# Changing a nanobody against a NifU domain protein

The target is a NifU N-terminal domain-containing protein from Trichococcus, part of the NIF system for iron-sulfur cluster assembly. The site centers on a helix near its amino terminus, with neighboring loops and strands.

Target sequence: MEKKDLELILANFGPKKEFIGDGYFRIRDKGNEHYEIAYLVSACCGTTNYFPQIAVHVEGDKVVPDSVLDLVSNPAKMLSYSPETSAVMEQELDKLCEKFLAVKNLKAGSTGTPD

Starting nanobody: EVQLVESGGGLVKPGGSLRLSCAASGFISSFAHTAWFRQAPGKEREFVSAILRSGLTFYARSVKGRFTISRDNAKNSLYLQMNSLRAEDTAVYYCAAIKRGGPIRDPESFDYWGQGTLVTVSS

This is the structural model for those sequences.
């Protein structure tokens, strides 16, 4: 995931979850180049679960996943960044990024065109 | 407290140009997004243009190619260069900022607003 994609997401999504299609989309700026990107789905009894939430930080032009939390899969996933988990976590981050960009028809590397 | 103050509005003929300025009280580089909105009489406030912290720019379709947003972090200022002005560009123009991100096209996302500067495009 590249920093330009994160900035497109920041410009088009907010810290309050937004229902689009089948689930909720949210991004939060935690300060100091740290962010939380979350897709949430409805669960039993009016609650929502992470599917997933990925904490990230920015290093240069790249976005690095710090943790992945998936409370919907069985078993649940709770991953922290390490040499053993890096490939899986980066794949999960790329999938989540594509989900955010696709749901609002945004394209990676775009200068941004308001509709 | 953050303050935004617009200037540079006025009366201009169709096809003319104006440059709007927005002075911030010292935190313009700390905002995730800064933007211009406008409101014509009897209409809702509408998105004009935004610039992200990275320098990435966005424009409303009605102004793309005619307006240019820019930022000078050293002067704590946001600018809007408006060229090829039309009668439908007549509005009060507002400077706005979001501290921590959010949808740039939604006025309710913005934490800070200036008081506005009037632009009139008329023969």
């Amino acid at each position: 995931m590249e920093k330009k994609d994160l900035e497109l997401i920041l410009a088009n999504f907010g810290p309050k979850k937004e229902f689009i299609g089948d689930g909720y989309f949210r991004i939060r700026d935690k300060g100091n180049e740290h962010y939380e990107i979350a897709y949430l789905v409805s669960a039993c009894c009016g609650t929502t679960n992470y599917f997933p939430q990925i904490a990230v930080h920015v290093e240069g032009d790249k976005v690095v996943p710090d943790s992945v939390l998936d409370l919907v899969s069985n078993p649940a996933k709770m991953l922290s960044y390490s040499p053993e988990t890096s490939a899986v976590m980066e794949q999960e981050l790329d999938k989540l990024c594509e989900k955010f960009l696709a749901v609002k028809n945004l394209k990676a590397g775009s200068t941004g065109t308001p509709d | 407290e953050v303050q935004l103050v617009e200037s540079g509005g006025g009366l201009v003929k169709p096809g003319g140009s104006l440059r709007l300025s927005c002075a911030a009280s010292g935190f313009i580089s700390s905002f995730a997004h800064t933007a211009w909105f406008r409101q014509a009489p009897g209409k809702e406030r509408e998105f004009v243009s935004a610039i992200l912290r990275s320098g990435l720019t966005f424009y409303a379709r009605s102004v793309k190619g005619r307006f240019t947003i820019s930022r000078d972090n050293a002067k704590n200022s946001l600018y809007l260069q408006m060229n090829s002005l039309r009668a439908e560009d007549t509005a009060v123009y507002y400077c706005a900022a979001i501290k921590r991100g959010g949808p740039i096209r939604d006025p309710e996302s913005f934490d800070y607003w200036g008081q506005g500067t009037l632009v009139t495009v008329s023969s």

All structures here are computed, and each outcome reflects a prediction about the interface rather than a measured affinity. Residues are numbered sequentially along each chain, not by an antibody scheme. Each candidate changes the working design, the best nanobody so far.

## Glutamine in place of Pro103

Can glutamine replace this CDR3 proline, which rests against target Phe13 and Gly14? Computed binding goes down, and no reliable pose emerges. The proline ring may help shape the loop.

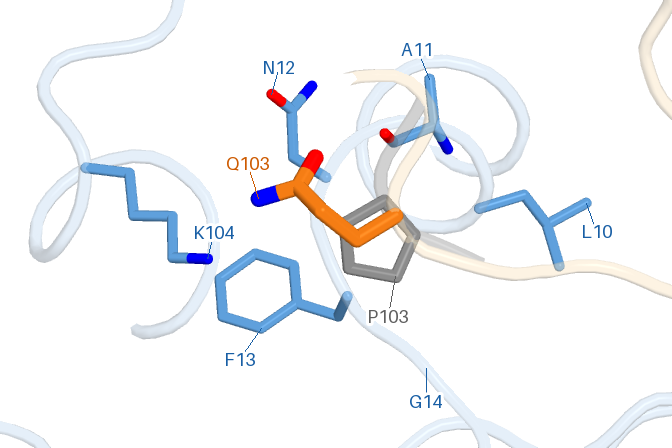
Glutamine (orange) in place of Pro103 (gray), with target residues in blue, including Asn12, Phe13 and Gly14. Dashes in these pictures mark polar contacts in a single prediction; the text counts only contacts that most of the models share.

## Isoleucine in place of Gly102

Gly102 in CDR3 shares a backbone hydrogen bond with target Leu10. What does a branched side chain do here? Predicted affinity is much lower, and the binder's placement is uncertain. This close approach probably depends on glycine's small size or flexibility.

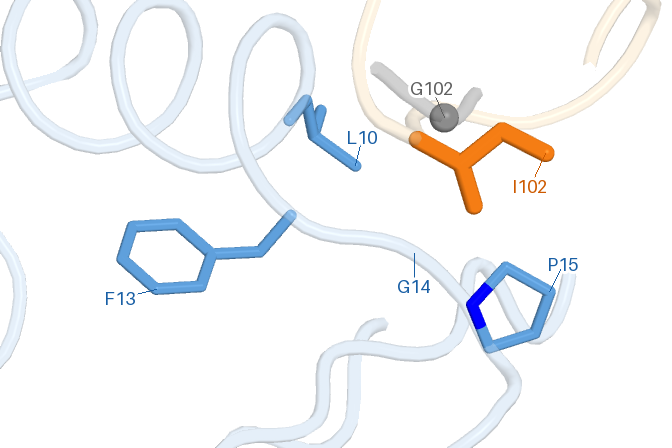
Isoleucine in place of Gly102, overlaid on the earlier pose beside target Leu10, Phe13, Gly14 and Pro15.

## Glycine in place of Pro103

What if the ring touching target Phe13 and Gly14 is removed altogether? The predicted effect is strongly negative, with no dependable pose. Glycine offers less packing surface and likely loosens the loop.

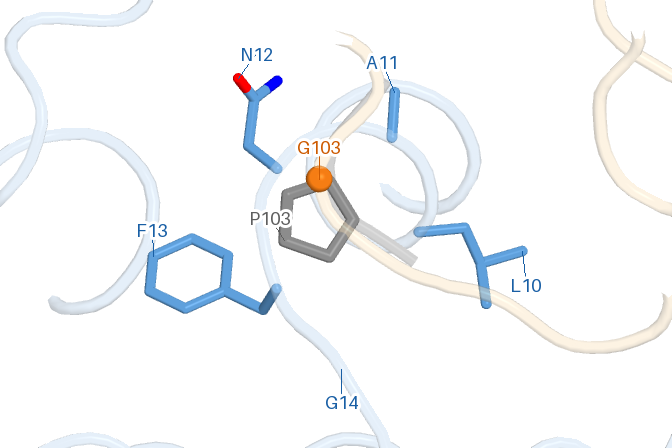
Glycine in place of Pro103, near target Asn12, Phe13 and Gly14.

## Phenylalanine in place of Arg53

Arg53 in CDR2 has no steady target contact. How does an aromatic ring compare? It is expected to reduce affinity. No trustworthy pose shows why, though a positive charge may better suit nearby target Glu7 and Asp29.

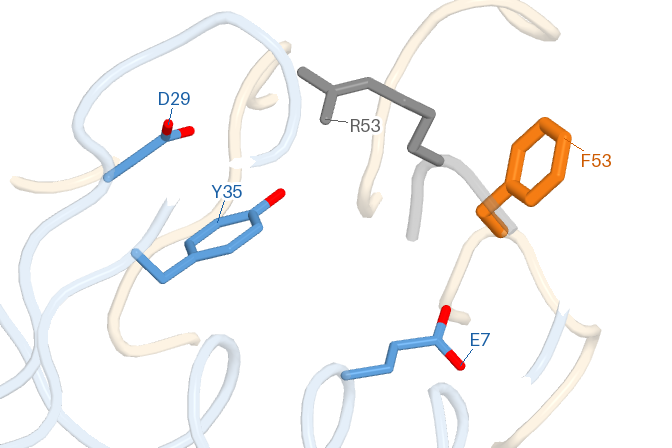
Phenylalanine in place of Arg53, with target Glu7, Asp29 and Tyr35.

## Tryptophan in place of Ile104

Ile104 in CDR3 lies against target Ala11, and their backbones share a hydrogen bond. Does a larger hydrophobic group suit this spot? Computed binding drops sharply, leaving the pose unresolved. Tryptophan may be too bulky to let the backbones meet.

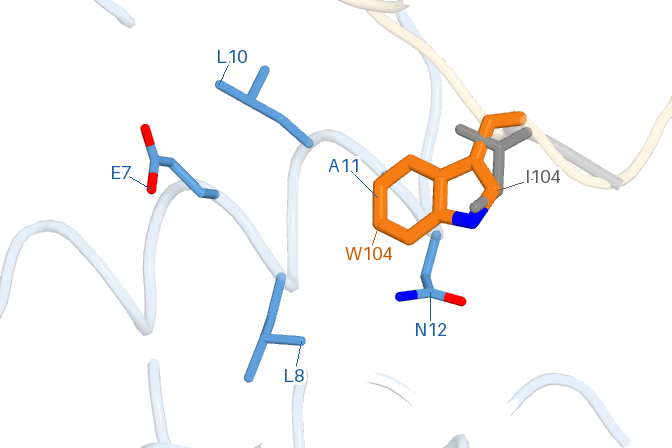
Tryptophan in place of Ile104, overlaid on the earlier pose near target Leu10, Ala11 and Asn12.

## Isoleucine in place of Leu56

Leu56 in CDR2 only grazes target Leu8 and Thr111. Does moving its branch point matter? Predicted affinity is much higher, and this becomes the working design.

Ile56 now packs against target Leu8, and binder Phe58 reaches target Asn12. Binder His33 loses its hold on target Leu10, and binder Arg100 stops packing against target Asp29. Branching nearer the backbone may seat CDR2 better on the helix, although these mixed contacts hardly explain so large a gain.

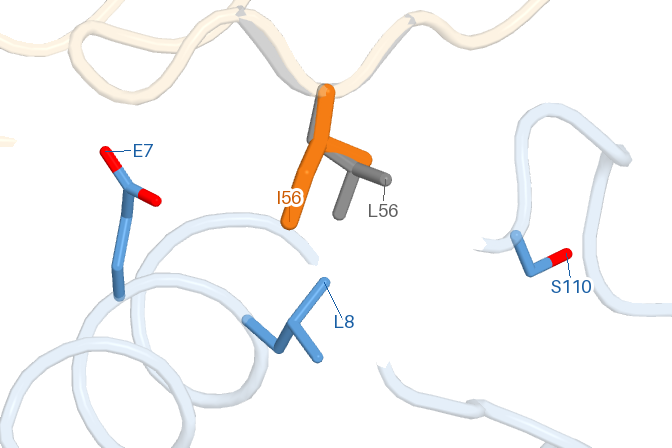
Isoleucine in place of Leu56 near target Glu7 and Leu8, with the old binder overlaid on the new pose.

## Leucine in place of Ala32, tyrosine in place of Ser54 and Lys99

Ala32 in CDR1 brushes target Glu7, Ser54 in CDR2 hydrogen-bonds to that glutamate, and Lys99 in CDR3 has no steady partner. What do three larger side chains bring? Computed binding goes up, and all three are carried forward.

The pose shifts. Tyr54 nestles among target Lys3, Glu7, Glu33, Tyr35 and Val58, keeping a backbone hydrogen bond to Glu7 and adding a hydrogen bond to Tyr35. Its broad ring and polar tip plausibly suit this partly charged, partly hydrophobic patch. Leu32 meets target Leu10, while Tyr99 only skims target Asp29. Binder His33 regains target Leu10, and binder Arg53 forms a salt bridge with target Asp29, though some packing on target Leu8, Ala11 and Asn12 is lost. This candidate alone cannot divide the credit.

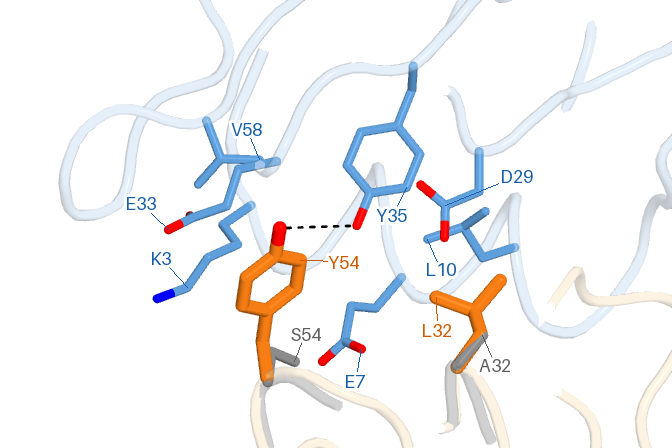
Tyrosine in place of Ser54 and leucine in place of Ala32, shown in the new pose with target Glu7, Leu10, Tyr35 and their neighbors.

## Threonine in place of Asp106

Does removing a charge matter at this CDR3 position, which has no steady target contact? Predicted affinity is about the same, so Asp106 stays. Threonine finds no partner either, and a new hydrogen bond from binder Tyr54 to target Glu33 brings no evident benefit.

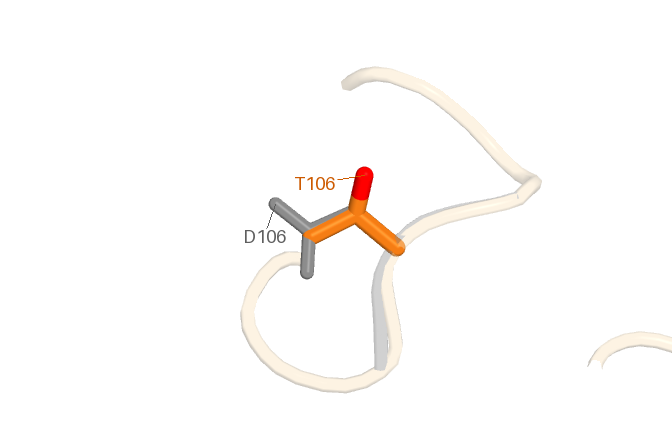
Threonine in place of Asp106, with no target residue close enough to draw.

## Glutamine in place of Tyr54

Tyr54 spans the target's helix and strands, from Glu7 to Tyr35. Can a flexible polar group do likewise? The change is expected to hurt greatly. Gln54 hydrogen-bonds to target Asp29, but the ring's packing is gone. Binder Leu32 and Arg53 also lose contacts, suggesting that tyrosine helps position them.

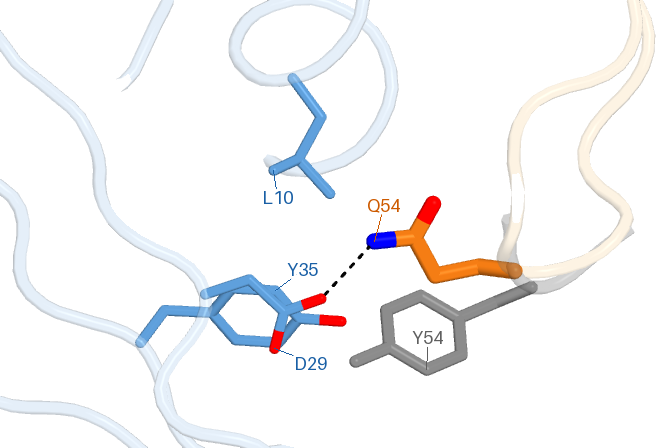
Glutamine in place of Tyr54, shown in the new pose with target Leu10, Asp29 and Tyr35.

## Serine in place of Tyr54

What if the ring against target Tyr35 and Val58 reverts to serine, while binder Leu32 and Tyr99 remain? Computed binding falls steeply. Ser54 bonds only to target Glu7, and binder Arg53 loses its links to target Asp29 and Tyr35. Some earlier helix contacts return without compensating. This reversal isolates Tyr54 as a major contributor to the working design.

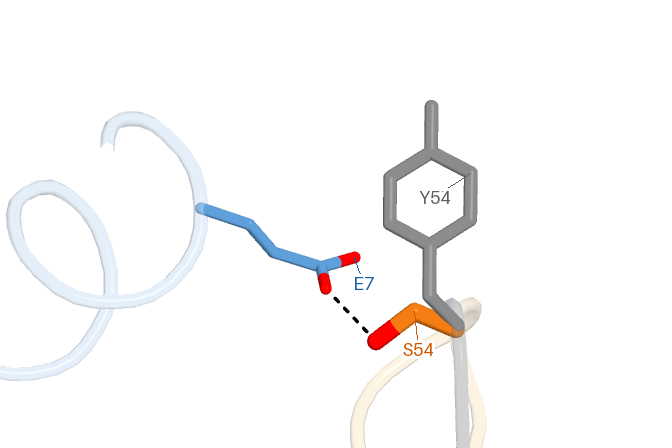
Serine in place of Tyr54, shown in the new pose beside target Glu7.

## Isoleucine in place of Arg100

Arg100 in CDR3 now lightly touches target Pro15 and Asp29. How does a hydrophobic residue fare there? The predicted effect is negative. Ile100 packs against target Pro15, but binder Pro103 leaves target Phe13. Losing a positive charge near the target's aspartate may also cost something.

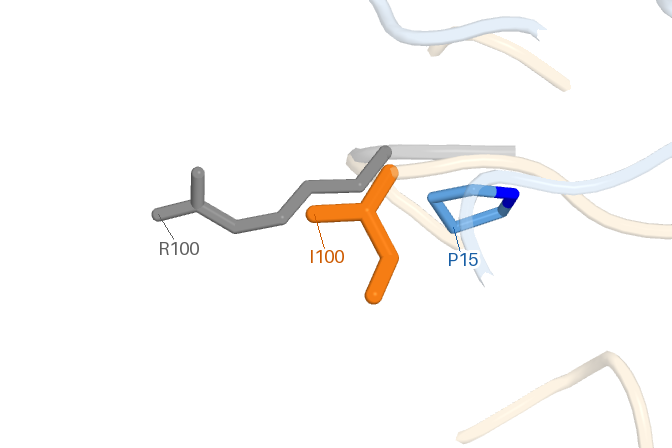
Isoleucine in place of Arg100, beside target Pro15.

## Lysine in place of Ile56, tyrosine in place of Phe58, tryptophan in place of Tyr99

Ile56 now contacts target Glu7 and Thr111, Phe58 covers target Leu8 and Ala11, and Tyr99 grazes target Asp29. What follows from changing all three? Predicted affinity is far lower, and no convincing pose appears. Added polarity over the helix's hydrophobic face could be responsible, but no change is tested alone.

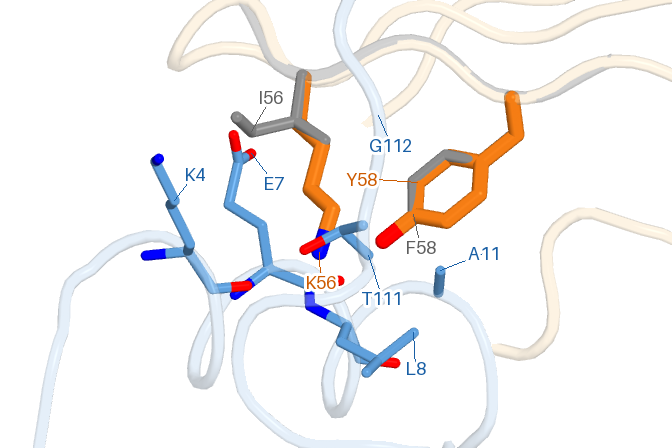
Tyrosine in place of Phe58 and lysine in place of Ile56, overlaid on the earlier pose near target Glu7, Leu8 and Ala11.

## Isoleucine in place of Tyr54

Can an aliphatic side chain take over the ring's contacts, including target Glu33, Tyr35 and Val58? Computed binding goes down a long way. The pose shifts, Ile54 packs only against target Lys4 and Glu7, and binder His33 releases target Leu10. Hydrophobicity apparently cannot replace tyrosine's reach and hydroxyl.

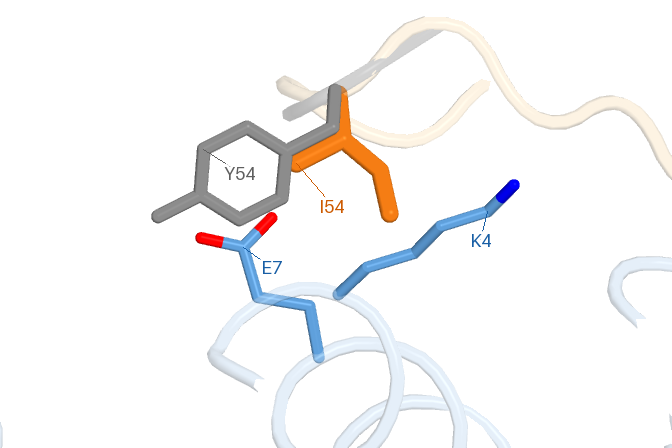
Isoleucine in place of Tyr54, shown in the new pose with target Lys4 and Glu7.

## Threonine in place of Ile98

Ile98 in CDR3 makes no steady target contact. What does a smaller, polar residue do? It is expected to enhance affinity and joins the working design. Thr98 has no steady target contact either, and binder Pro103 loses its packing on target Phe13. The contacts do not explain the gain; an effect on loop shape is possible.

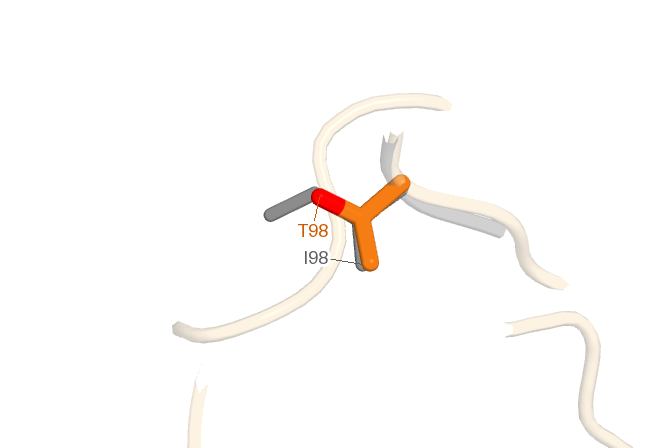
Threonine in place of Ile98, with no target residue near enough to show.

## Isoleucine in place of Pro103

Pro103 now leans on target Asn12. Can isoleucine fill that role? Predicted affinity is lower. Ile103 touches the same residue, so the cost may lie in losing proline's backbone constraint, as with glutamine and glycine.

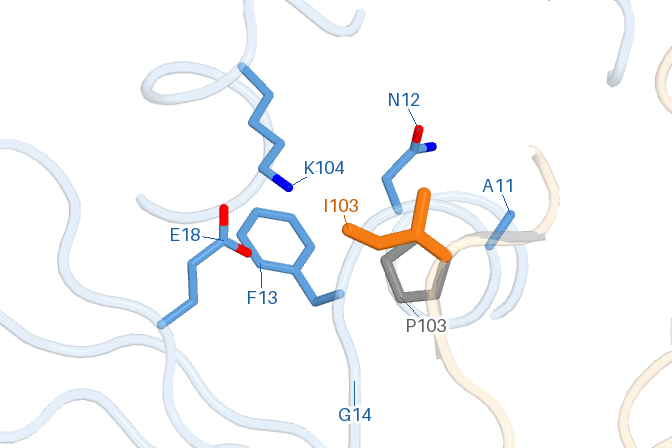
Isoleucine in place of Pro103, near target Ala11, Asn12 and Phe13.

## Asparagine in place of His33, leucine in place of Thr34, serine in place of Tyr54

His33 in CDR1 packs against target Leu10 and bonds to its backbone, Thr34 has no steady target contact, and Tyr54 bridges target Glu7 and Tyr35. How does the combination fare? Its predicted effect is strongly negative.

In a shifted pose, Asn33 just brushes target Ala11, Leu34 finds no partner, and Ser54 bonds only to target Glu7. Serine alone was already very costly, so the CDR1 changes cannot be judged separately.

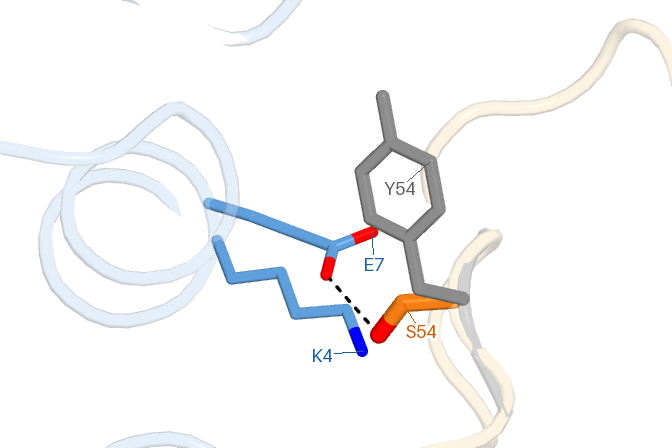
Serine in place of Tyr54, shown in this candidate's pose with target Lys4 and Glu7.

## Lysine in place of Leu52

Leu52 in CDR2 sits against target Glu7 and Ala11. Does a positive charge suit a position beside glutamate? Computed binding plunges, and the pose becomes uncertain. Burying a charge against the helix may cost more than any attraction repays.

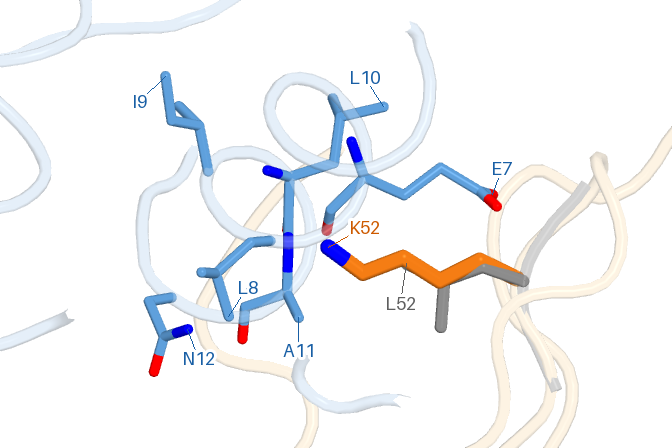
Lysine in place of Leu52, overlaid on the earlier pose along target Glu7 through Asn12.

## Serine in place of His33, arginine in place of Tyr54, valine in place of Ile104

His33 holds target Leu10, Tyr54 the patch around target Tyr35, and Ile104 target Ala11. What happens when all three loops change together? This is expected to reduce affinity severely. No reliable pose remains; several supports probably weaken at once, but their shares are unknown.

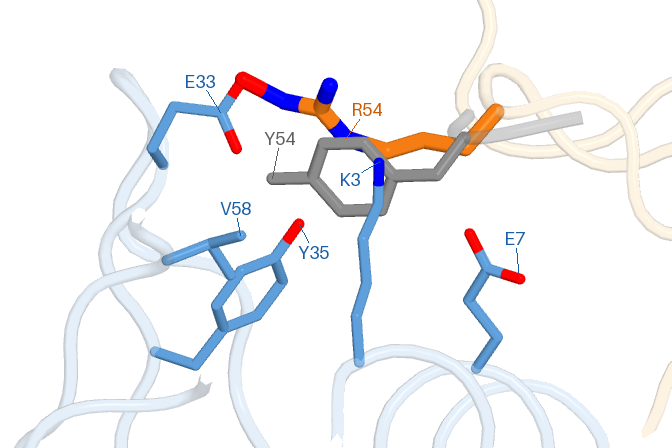
Arginine in place of Tyr54, with target Lys3, Glu7, Glu33, Tyr35 and Val58.

## Phenylalanine in place of Leu52

What if the side chain against target Glu7 and Ala11 stays hydrophobic but grows? Predicted affinity is much lower. Phe52 keeps both contacts and adds target Leu10, yet binder Arg53 loses its backbone hydrogen bond to target Glu7. Together with the lysine result, this suggests that both size and polarity matter here.

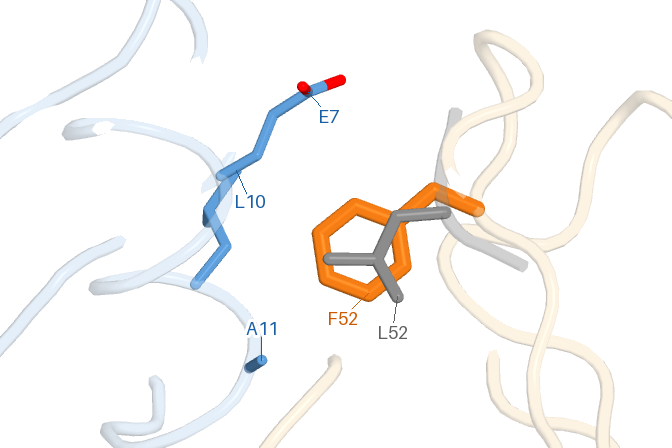
Phenylalanine in place of Leu52, beside target Glu7, Leu10 and Ala11.

## The final design and what the target wants

The best design carries leucine in place of Ala32, tyrosine in place of Ser54, isoleucine in place of Leu56, threonine in place of Ile98 and tyrosine in place of Lys99. Its predicted affinity is far higher than the starting nanobody's, and its interface is modelled with confidence.

Final nanobody: EVQLVESGGGLVKPGGSLRLSCAASGFISSFLHTAWFRQAPGKEREFVSAILRYGITFYARSVKGRFTISRDNAKNSLYLQMNSLRAEDTAVYYCAATYRGGPIRDPESFDYWGQGTLVTVSS

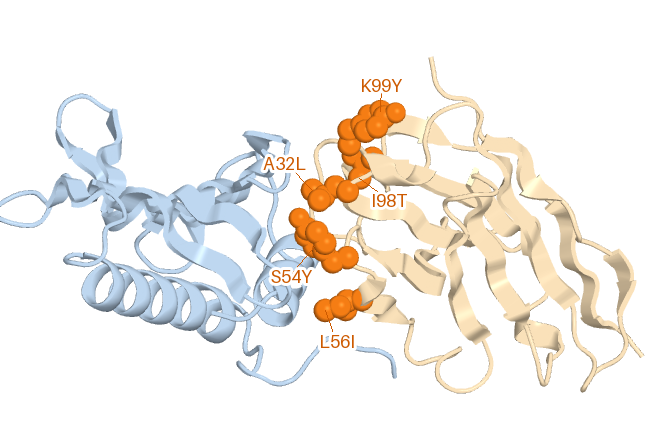
The final complex, with the target pale blue, the binder pale orange and side chains that differ from the start as orange spheres.

The predictions favor a binder whose CDR2 carries most of the interface. Tyr54 supplies a ring and hydroxyl linking the target's helix and strands, and Arg53 supplies a positive charge for target Asp29. Hydrophobic Leu52, Ile56 and Phe58 fit along the helix around target Glu7, Leu8 and Ala11. In CDR1, Leu32 and His33 hold target Leu10. In CDR3, the predictions favor rigid Pro103, aliphatic Ile104 against target Ala11 and, for unclear reasons, Thr98.

They argue against bulk at binder positions 52, 102 and 104, lysine at 52, hydrophobic replacements for Arg53 or Arg100, and giving up Tyr54 or Pro103. Extra packing alone does not ensure higher computed binding: this target appears to want side chains that fit while preserving the backbone hydrogen bonds along its helix.